# Side-chain swaps in a nanobody against a Bacteroidota GIY-YIG domain-containing protein

Target sequence, possibly one domain of the protein: MYWVYILYSKKIDKFYIGSTSNIQNRVEFHNSDYNKIWSRRGKPWELVFSHTFDTNTEALKAEKHIKRQKSRTYISKLINEGWKYKLMPR

Starting nanobody (VHH) sequence: EVQLVESGGGLVQPGRSLTLSCAASGSTSSSYNMGWYRQAPGKQRELVAAIAGIYKTYADSVKGRFTISRDNAKNSIYLQMNSLRPEDTALYYCARHDLLVSDAAYWGQGTQVTVSS

The two are predicted to dock like this:
């Protein structure tokens, strides 16, 4: 089981988009002292969206698709309406 | 299984206020989103307000009049509806999406809000 996910930081008012095979472990990483990537600046992060896929390839495509939109309106739609695969590329 | 129970609906005059409540019961994830949706006769269900962690979203038609809040201790969300208008008349639904469980979504039965003279 693979996940696409979105985190929100009130501190920097930004979203983080990622994919993982272990969503809880990954959320804990972003909020930990071991986090050395740019998302460390936004701690604490809150999980605000998730969706599951059967394959890592699908999860990575979903991650890329969300990132490509560069749209907070699109992210809000995902958070409130869920993943609608008819609207996403295959 | 998660169950959602809405309350607080009713018949009110234009300009008045109502508070809707939604209580969740049953086994629950620690990470979840919740929101209020409404459906008027002959119309599609629409988002009213939602809360994801501290991130809140409002429909344009209710901004400044409605406020969503959450009480984690009571597993409940609330919708404070001020300056009610006839176009706010609808069946209001509570929804919950668990974020750590694969695609788990739950809906309440709805509570009727009628704004009329």
């Amino acid at each position: 089981m693979y996940w696409v996910y979105i985190l929100y930081s009130k501190k920097i008012d930004k979203f983080y988009i990622g994919s993982t095979s272990n969503i809880q472990n990954r959320v804990e990483f972003h909020n930990s002292d071991y986090n050395k990537i740019w998302s460390r600046r936004g701690k604490p992060w809150e999980l605000v969206f998730s969706h599951t896929f059967d394959t890592n390839t699908e999860a990575l495509k979903a991650e890329k698709h969300i990132k490509r939109q560069k749209s907070r309106t699109y992210i809000s739609k995902l958070i409130n309406e869920g993943w609608k695969y008819k609207l996403m590329p295959r | 299984e998660v169950q959602l129970v809405e309350s607080g609906g009713g018949l009110v005059q234009p300009g008045r206020s109502l508070t809707l409540s939604c209580a969740a019961s049953g086994s629950t994830s620690s990470s979840y989103n919740m929101g209020w949706y409404r459906q008027a006769p002959g119309k599609q269900r629409e988002l009213v307000a939602a809360i994801a962690g501290i991130y809140k979203t409002y429909a344009d038609s209710v901004k400044g009049r409605f406020t969503i809040s959450r009480d984690n201790a009571k597993n409940s969300i609330y919708l404070q509806m001020n300056s009610l208008r006839p176009e706010d008349t609808a069946l209001y639904y509570c929804a919950r999406h668990d974020l750590l469980v694969s695609d788990a979504a739950y809906w309440g039965q709805g509570t009727q809000v009628t704004v009329s003279s």

The site centered on the target strand running from Glu46 through Thr52, together with the helix bearing Ser76, Ile79 and Asn80. The binder met the strand with all three CDR loops, and the helix with CDR2 and framework residues. Numbering is sequential along each chain and follows no antibody scheme.

Nothing was measured: all structures and effects on binding were computed. Each step made one swap in the binder and was compared with the incumbent, the best design up to that point.

## 1. Ala52→Trp

The predicted outcome of Ala52→Trp in CDR2 was a large loss of affinity. Alanine had rested against target Val48, whereas the tryptophan variant could not be placed reliably on the target. A space suited to a methyl group probably could not take an indole ring.

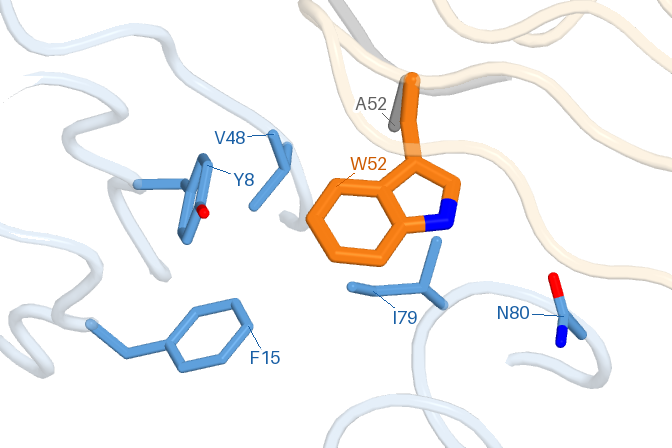
Ala52→Trp, with the old side chain gray, the new one orange, and target Tyr8, Phe15, Val48, Ile79 and Asn80 blue. Each close-up shows one of several predicted models, with close polar atoms joined by dashes; the text goes by what most predictions agree on, which may be fewer bonds.

## 2. Ile54→Asn

When Ile54→Asn was modeled in CDR2, the complex was stabilized. Asparagine gave up isoleucine's contact with target Tyr8 but still lay against Lys10 and Glu46. It kept the hydrogen bond from its backbone to target Glu46 and added one from its side chain. An amide plausibly suited these charged neighbors better than a hydrocarbon did. This variant became the incumbent.

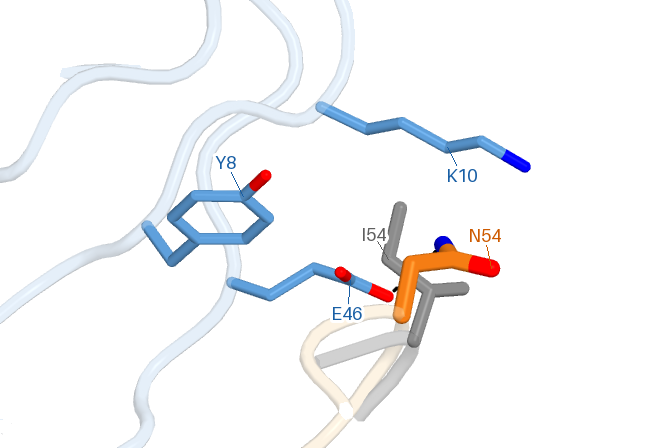
Ile54→Asn beside target Tyr8, Lys10 and Glu46.

## 3. Gly53→His

Gly53→His in CDR2 made predicted binding weaker. Glycine had only grazed target Glu46. Histidine pressed against it and hydrogen-bonded to the backbone of target Leu47, while binder Leu100 gained contact with target Ile23. These additions did not explain the loss; the loop may have needed glycine's backbone freedom.

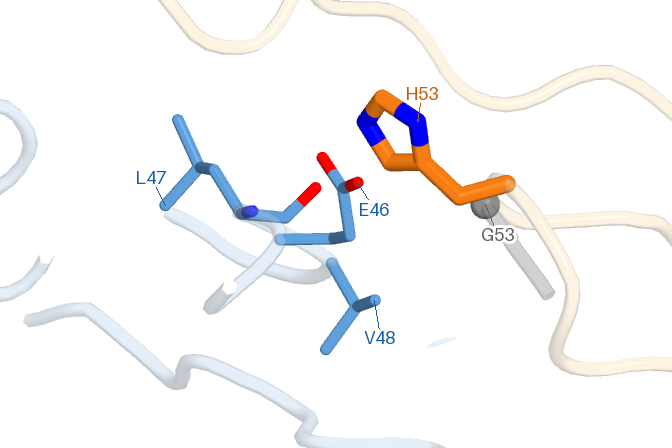
Gly53→His with target Glu46, Leu47 and Val48.

## 4. Asp103→Glu

Modeled binding after Asp103→Glu in CDR3 appeared essentially unchanged. Both acids merely brushed target His51, so the extra methylene found no new partner. Aspartate stayed.

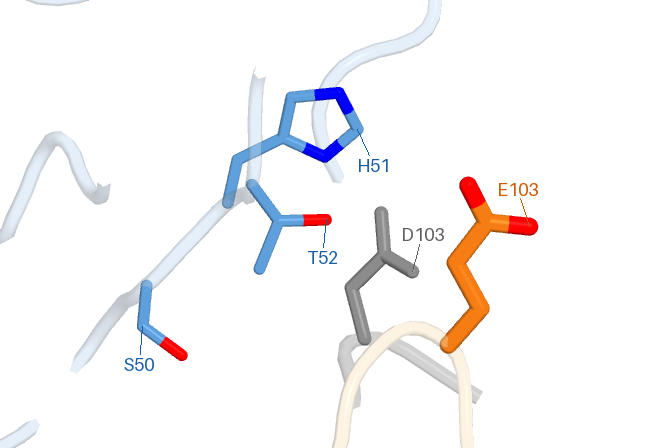
Asp103→Glu near target Ser50, His51 and Thr52.

## 5. Asn54→Gly

For Asn54→Gly, the prediction was a gain of affinity. Glycine shed the packing against target Lys10 and Glu46 and the side-chain hydrogen bond, leaving only the bond from its backbone to Glu46. Those side-chain contacts were apparently dispensable, and glycine may have let CDR2 bend with less strain. The swap was carried forward.

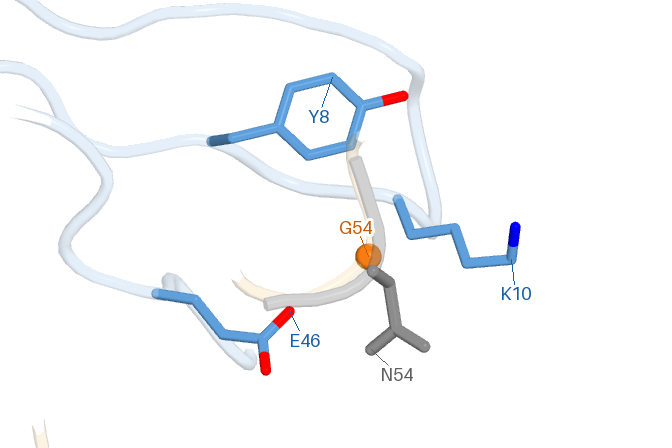
Asn54→Gly with target Tyr8, Lys10 and Glu46.

## 6. Gly54→Leu

Gly54→Leu destabilized the modeled complex. Leucine retained the backbone hydrogen bond to target Glu46 and added contact with Lys10. As with isoleucine, a bulky hydrophobic group seemed to cost more here than its packing returned, and glycine remained.

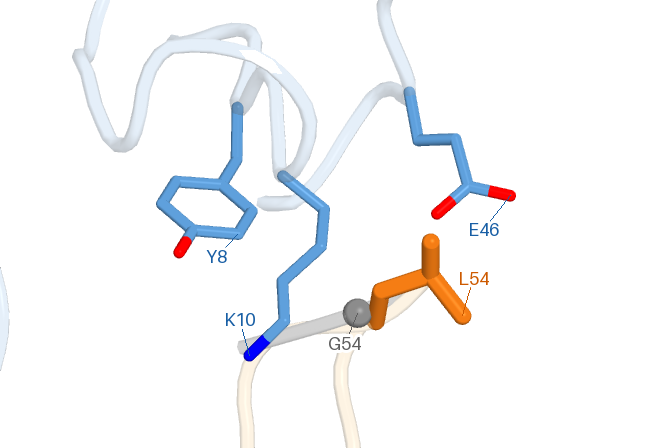
Gly54→Leu alongside target Tyr8, Lys10 and Glu46.

## 7. Tyr55→Val

Tyr55→Val in CDR2 weakened predicted binding. Tyrosine had nestled against target Tyr8, Phe15 and Ile79 and hydrogen-bonded to Ser76; valine reached only Tyr8. The binder shifted, and its Thr57 lost a hydrogen bond to target Asn80.

Binder Leu99, Leu100 and Ser102 picked up contacts with target Ser50, Leu47 and Met1, respectively. These apparently could not replace a ring that spanned a hydrophobic patch and delivered a hydroxyl to its edge.

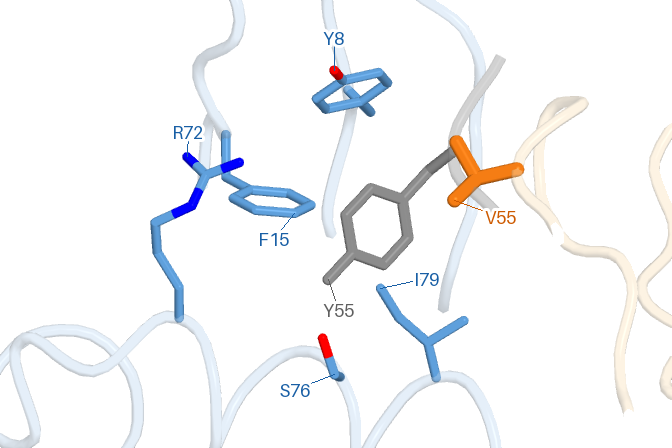
Tyr55→Val among target Tyr8, Phe15, Arg72, Ser76 and Ile79.

## 8. His97→Arg

After His97→Arg in CDR3, computed binding looked about the same. Histidine had leaned on target Leu87, while arginine only skimmed Glu81 and Gly82, forming no salt bridge despite the nearby acid. The incumbent stood.

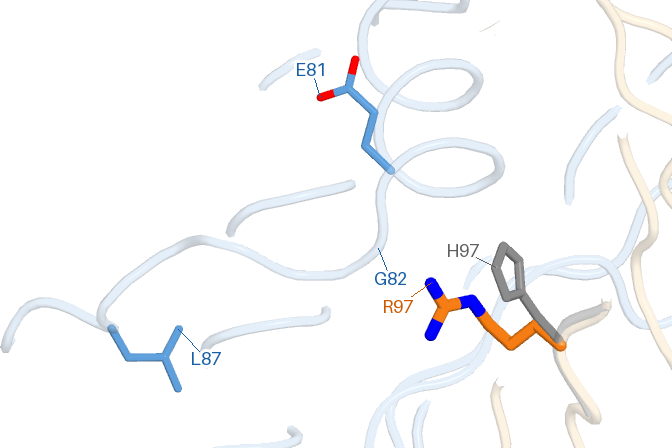
His97→Arg with target Glu81, Gly82 and Leu87.

## 9. Gly53→Asn

The predicted result of Gly53→Asn was a steep loss of affinity. Glycine's faint contacts with target Glu46 and Val48 gave way to packing against Glu46 and a hydrogen bond to the backbone of target Leu47. Histidine had made the same contacts and also lost, suggesting that a side chain here strained the loop.

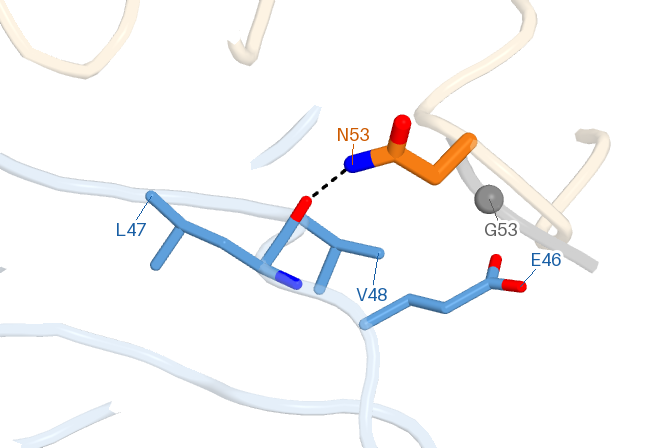
Gly53→Asn beside target Glu46, Leu47 and Val48.

## 10. Leu100→Phe

When Leu100→Phe was modeled in CDR3, the complex became less stable. Phenylalanine kept leucine's contacts with target Ile23 and Gln24 and extended to target Val27 and Leu47. The wider footprint left the decline unexplained, though a flat, rigid ring may have fitted less comfortably.

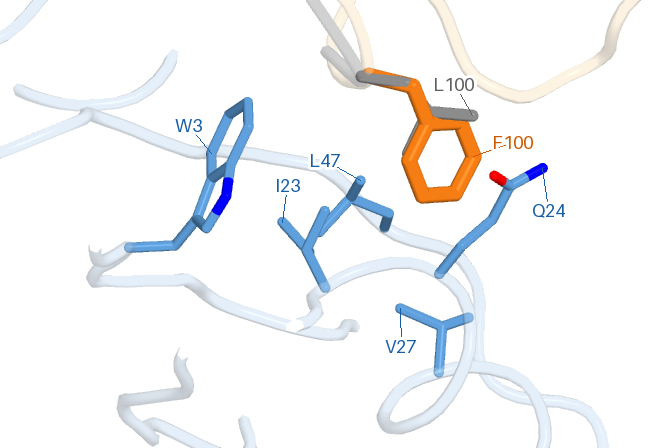
Leu100→Phe among target Trp3, Ile23, Gln24, Val27 and Leu47.

## 11. His97→Met

His97→Met made little difference to predicted binding. Methionine traded the contact with target Leu87 for a glancing one with Ile79, and binder Ser102 lost its packing against target Thr52. With histidine, arginine and methionine faring alike, this position seemed to contribute little. Histidine was retained.

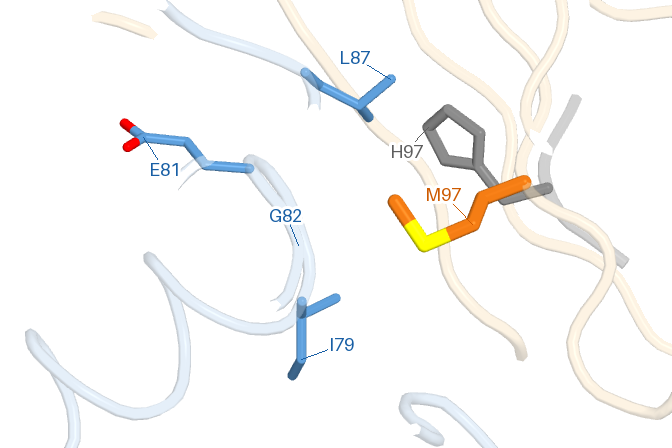
His97→Met near target Ile79, Glu81, Gly82 and Leu87.

## 12. Asn33→Leu

Expected binding after Asn33→Leu in CDR1 was sharply reduced. Asparagine had hydrogen-bonded to the backbone of target Val48, and the leucine variant yielded no dependable binding arrangement. Leucine is similar in size but has no polar side-chain atoms, which pointed to that bond as an anchor.

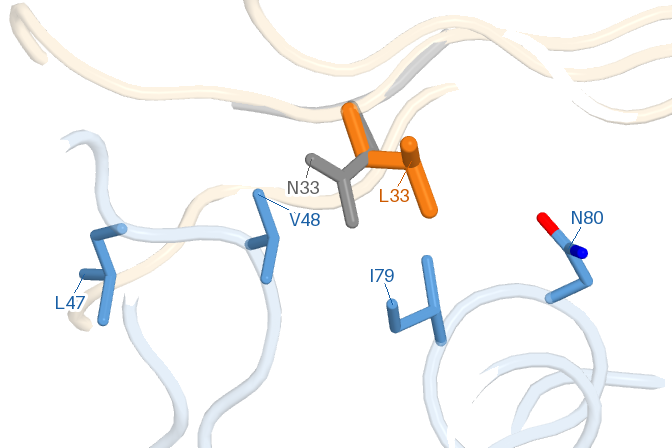
Asn33→Leu laid onto the earlier design's pose, with target Leu47, Val48, Ile79 and Asn80.

## 13. Gly53→His

For Gly53→His, now with glycine at binder position 54, the prediction was a loss of affinity. Histidine again turned a light touch on target Glu46 into firm contact, but binder Gly54 lost its backbone hydrogen bond to that residue. A flexible neighbor evidently did not make histidine acceptable.

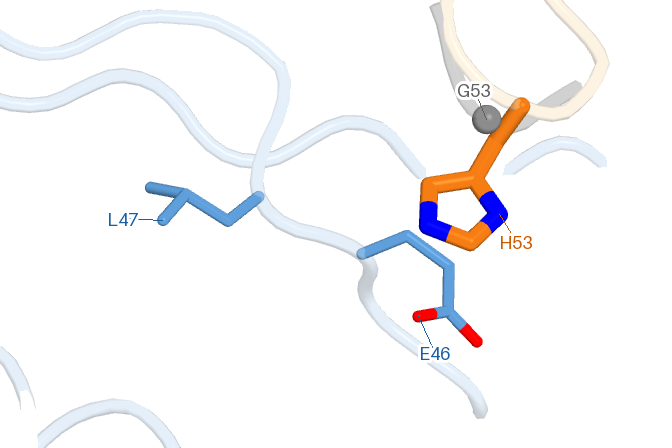
Gly53→His next to target Glu46 and Leu47.

## 14. Ala105→Tyr

With Ala105→Tyr in CDR3, the modeled complex was stabilized. Alanine had scarcely reached target Leu87. Tyrosine lay across target Gly82, Lys86 and Leu87 and hydrogen-bonded to the backbone of Trp83. Binder Tyr55 also gained packing against target Ser76, as did binder Trp107 against target Leu87.

The ring probably covered unused loop surface while its hydroxyl secured it. This variant became the incumbent.

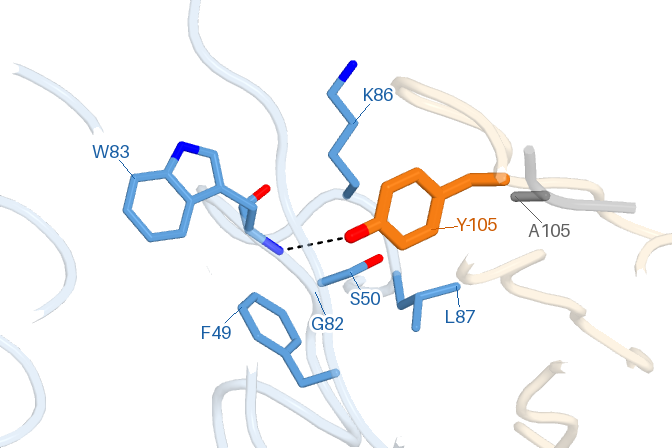
Ala105→Tyr with target Phe49, Ser50, Gly82, Trp83, Lys86 and Leu87.

## 15. Asp103→Asn

Asp103→Asn left predicted binding much as it was. In this incumbent, aspartate formed a salt bridge with target Lys86. Asparagine instead lay against target His51 and Thr52 and hydrogen-bonded to both, including the Thr52 backbone. One set of polar contacts seemingly balanced the other, and aspartate was kept.

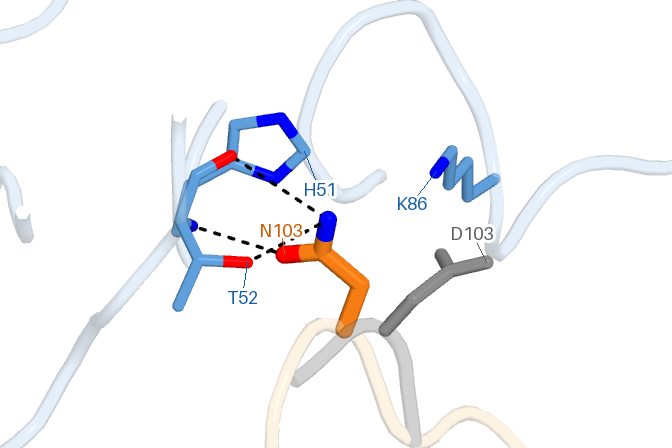
Asp103→Asn near target His51, Thr52 and Lys86.

## 16. Gly53→Ile

Computed binding after Gly53→Ile was greatly reduced. Isoleucine pressed on target Glu46, which glycine had only brushed. Binder Tyr55 lost its packing against target Ser76, and binder Tyr105 its packing against target Gly82. The β-branched side chain may have distorted CDR2 enough to unsettle other parts of the interface.

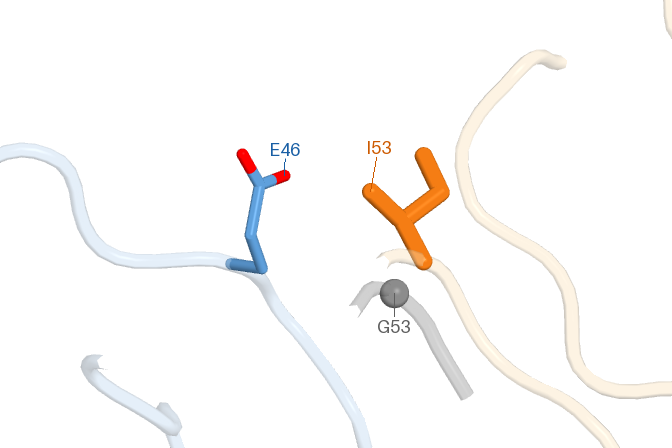
Gly53→Ile beside target Glu46.

## 17. Asn33→Arg

Asn33→Arg brought a predicted loss of affinity. Arginine gave up the bond to the target Val48 backbone and reached the helix, lying against Ile79 and Asn80 and hydrogen-bonding to Asn80 and the Ile79 backbone.

Binder Thr57 lost its own bond to target Asn80, and binder Tyr55 and Tyr105 lost packing against target Ser76 and Gly82, respectively. The long side chain appeared to abandon the strand and compete with existing contacts.

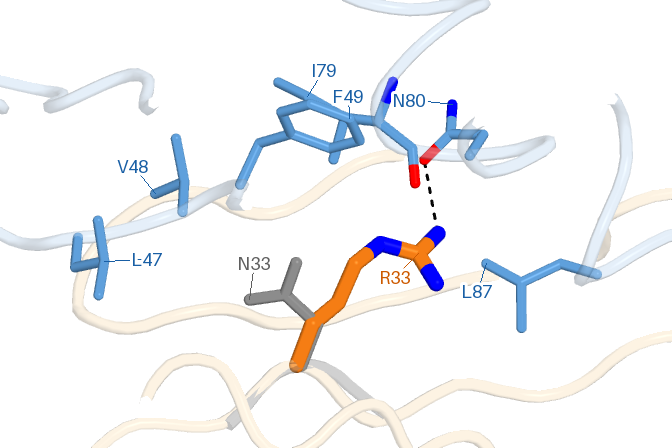
Asn33→Arg among target Leu47, Val48, Phe49, Ile79, Asn80 and Leu87.

## The best design

Final sequence: EVQLVESGGGLVQPGRSLTLSCAASGSTSSSYNMGWYRQAPGKQRELVAAIAGGYKTYADSVKGRFTISRDNAKNSIYLQMNSLRPEDTALYYCARHDLLVSDAYYWGQGTQVTVSS

The best design carried Ile54→Gly, reached by way of asparagine, and Ala105→Tyr. Its predicted binding was far better than that of the starting design, and its interface was modeled with confidence.

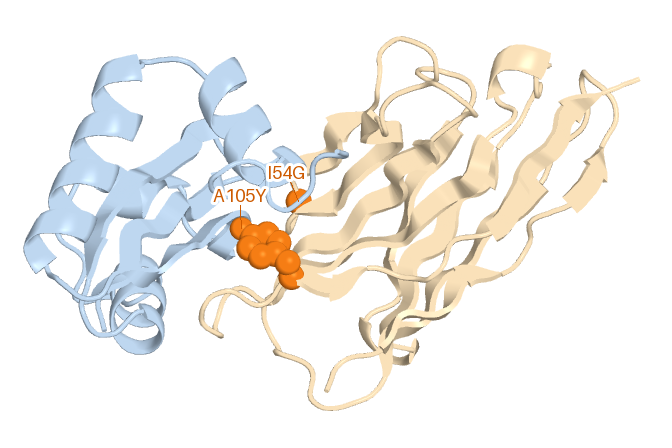
The whole final complex, with the target pale blue, the binder pale orange, and side chains that differ from the start as orange spheres.

## What this target wants

Along the target strand, the predictions favored a close, hydrogen-bonded approach by small binder residues: a short amide at 33 for the target Val48 backbone, alanine over tryptophan at 52, and glycines at 53 and 54. They also favored tyrosines that combined packing with a hydrogen bond, at 55 for target Tyr8, Phe15, Ser76 and Ile79, and at 105 for the target loop from Gly82 to Leu87.

Binder Leu99 and Ser102 also held the strand, and binder Tyr37, Leu47 and Thr57 met target Asn80, but none of these was varied. Binder positions 97 and 103 tolerated the swaps tried.

The predictions argued against leucine or arginine at 33, bulk at 52 through 54, valine at 55, and phenylalanine in place of leucine at 100. Added contacts alone were a poor guide, especially at 53, where every side chain tried touched the target more and was predicted to bind it less well.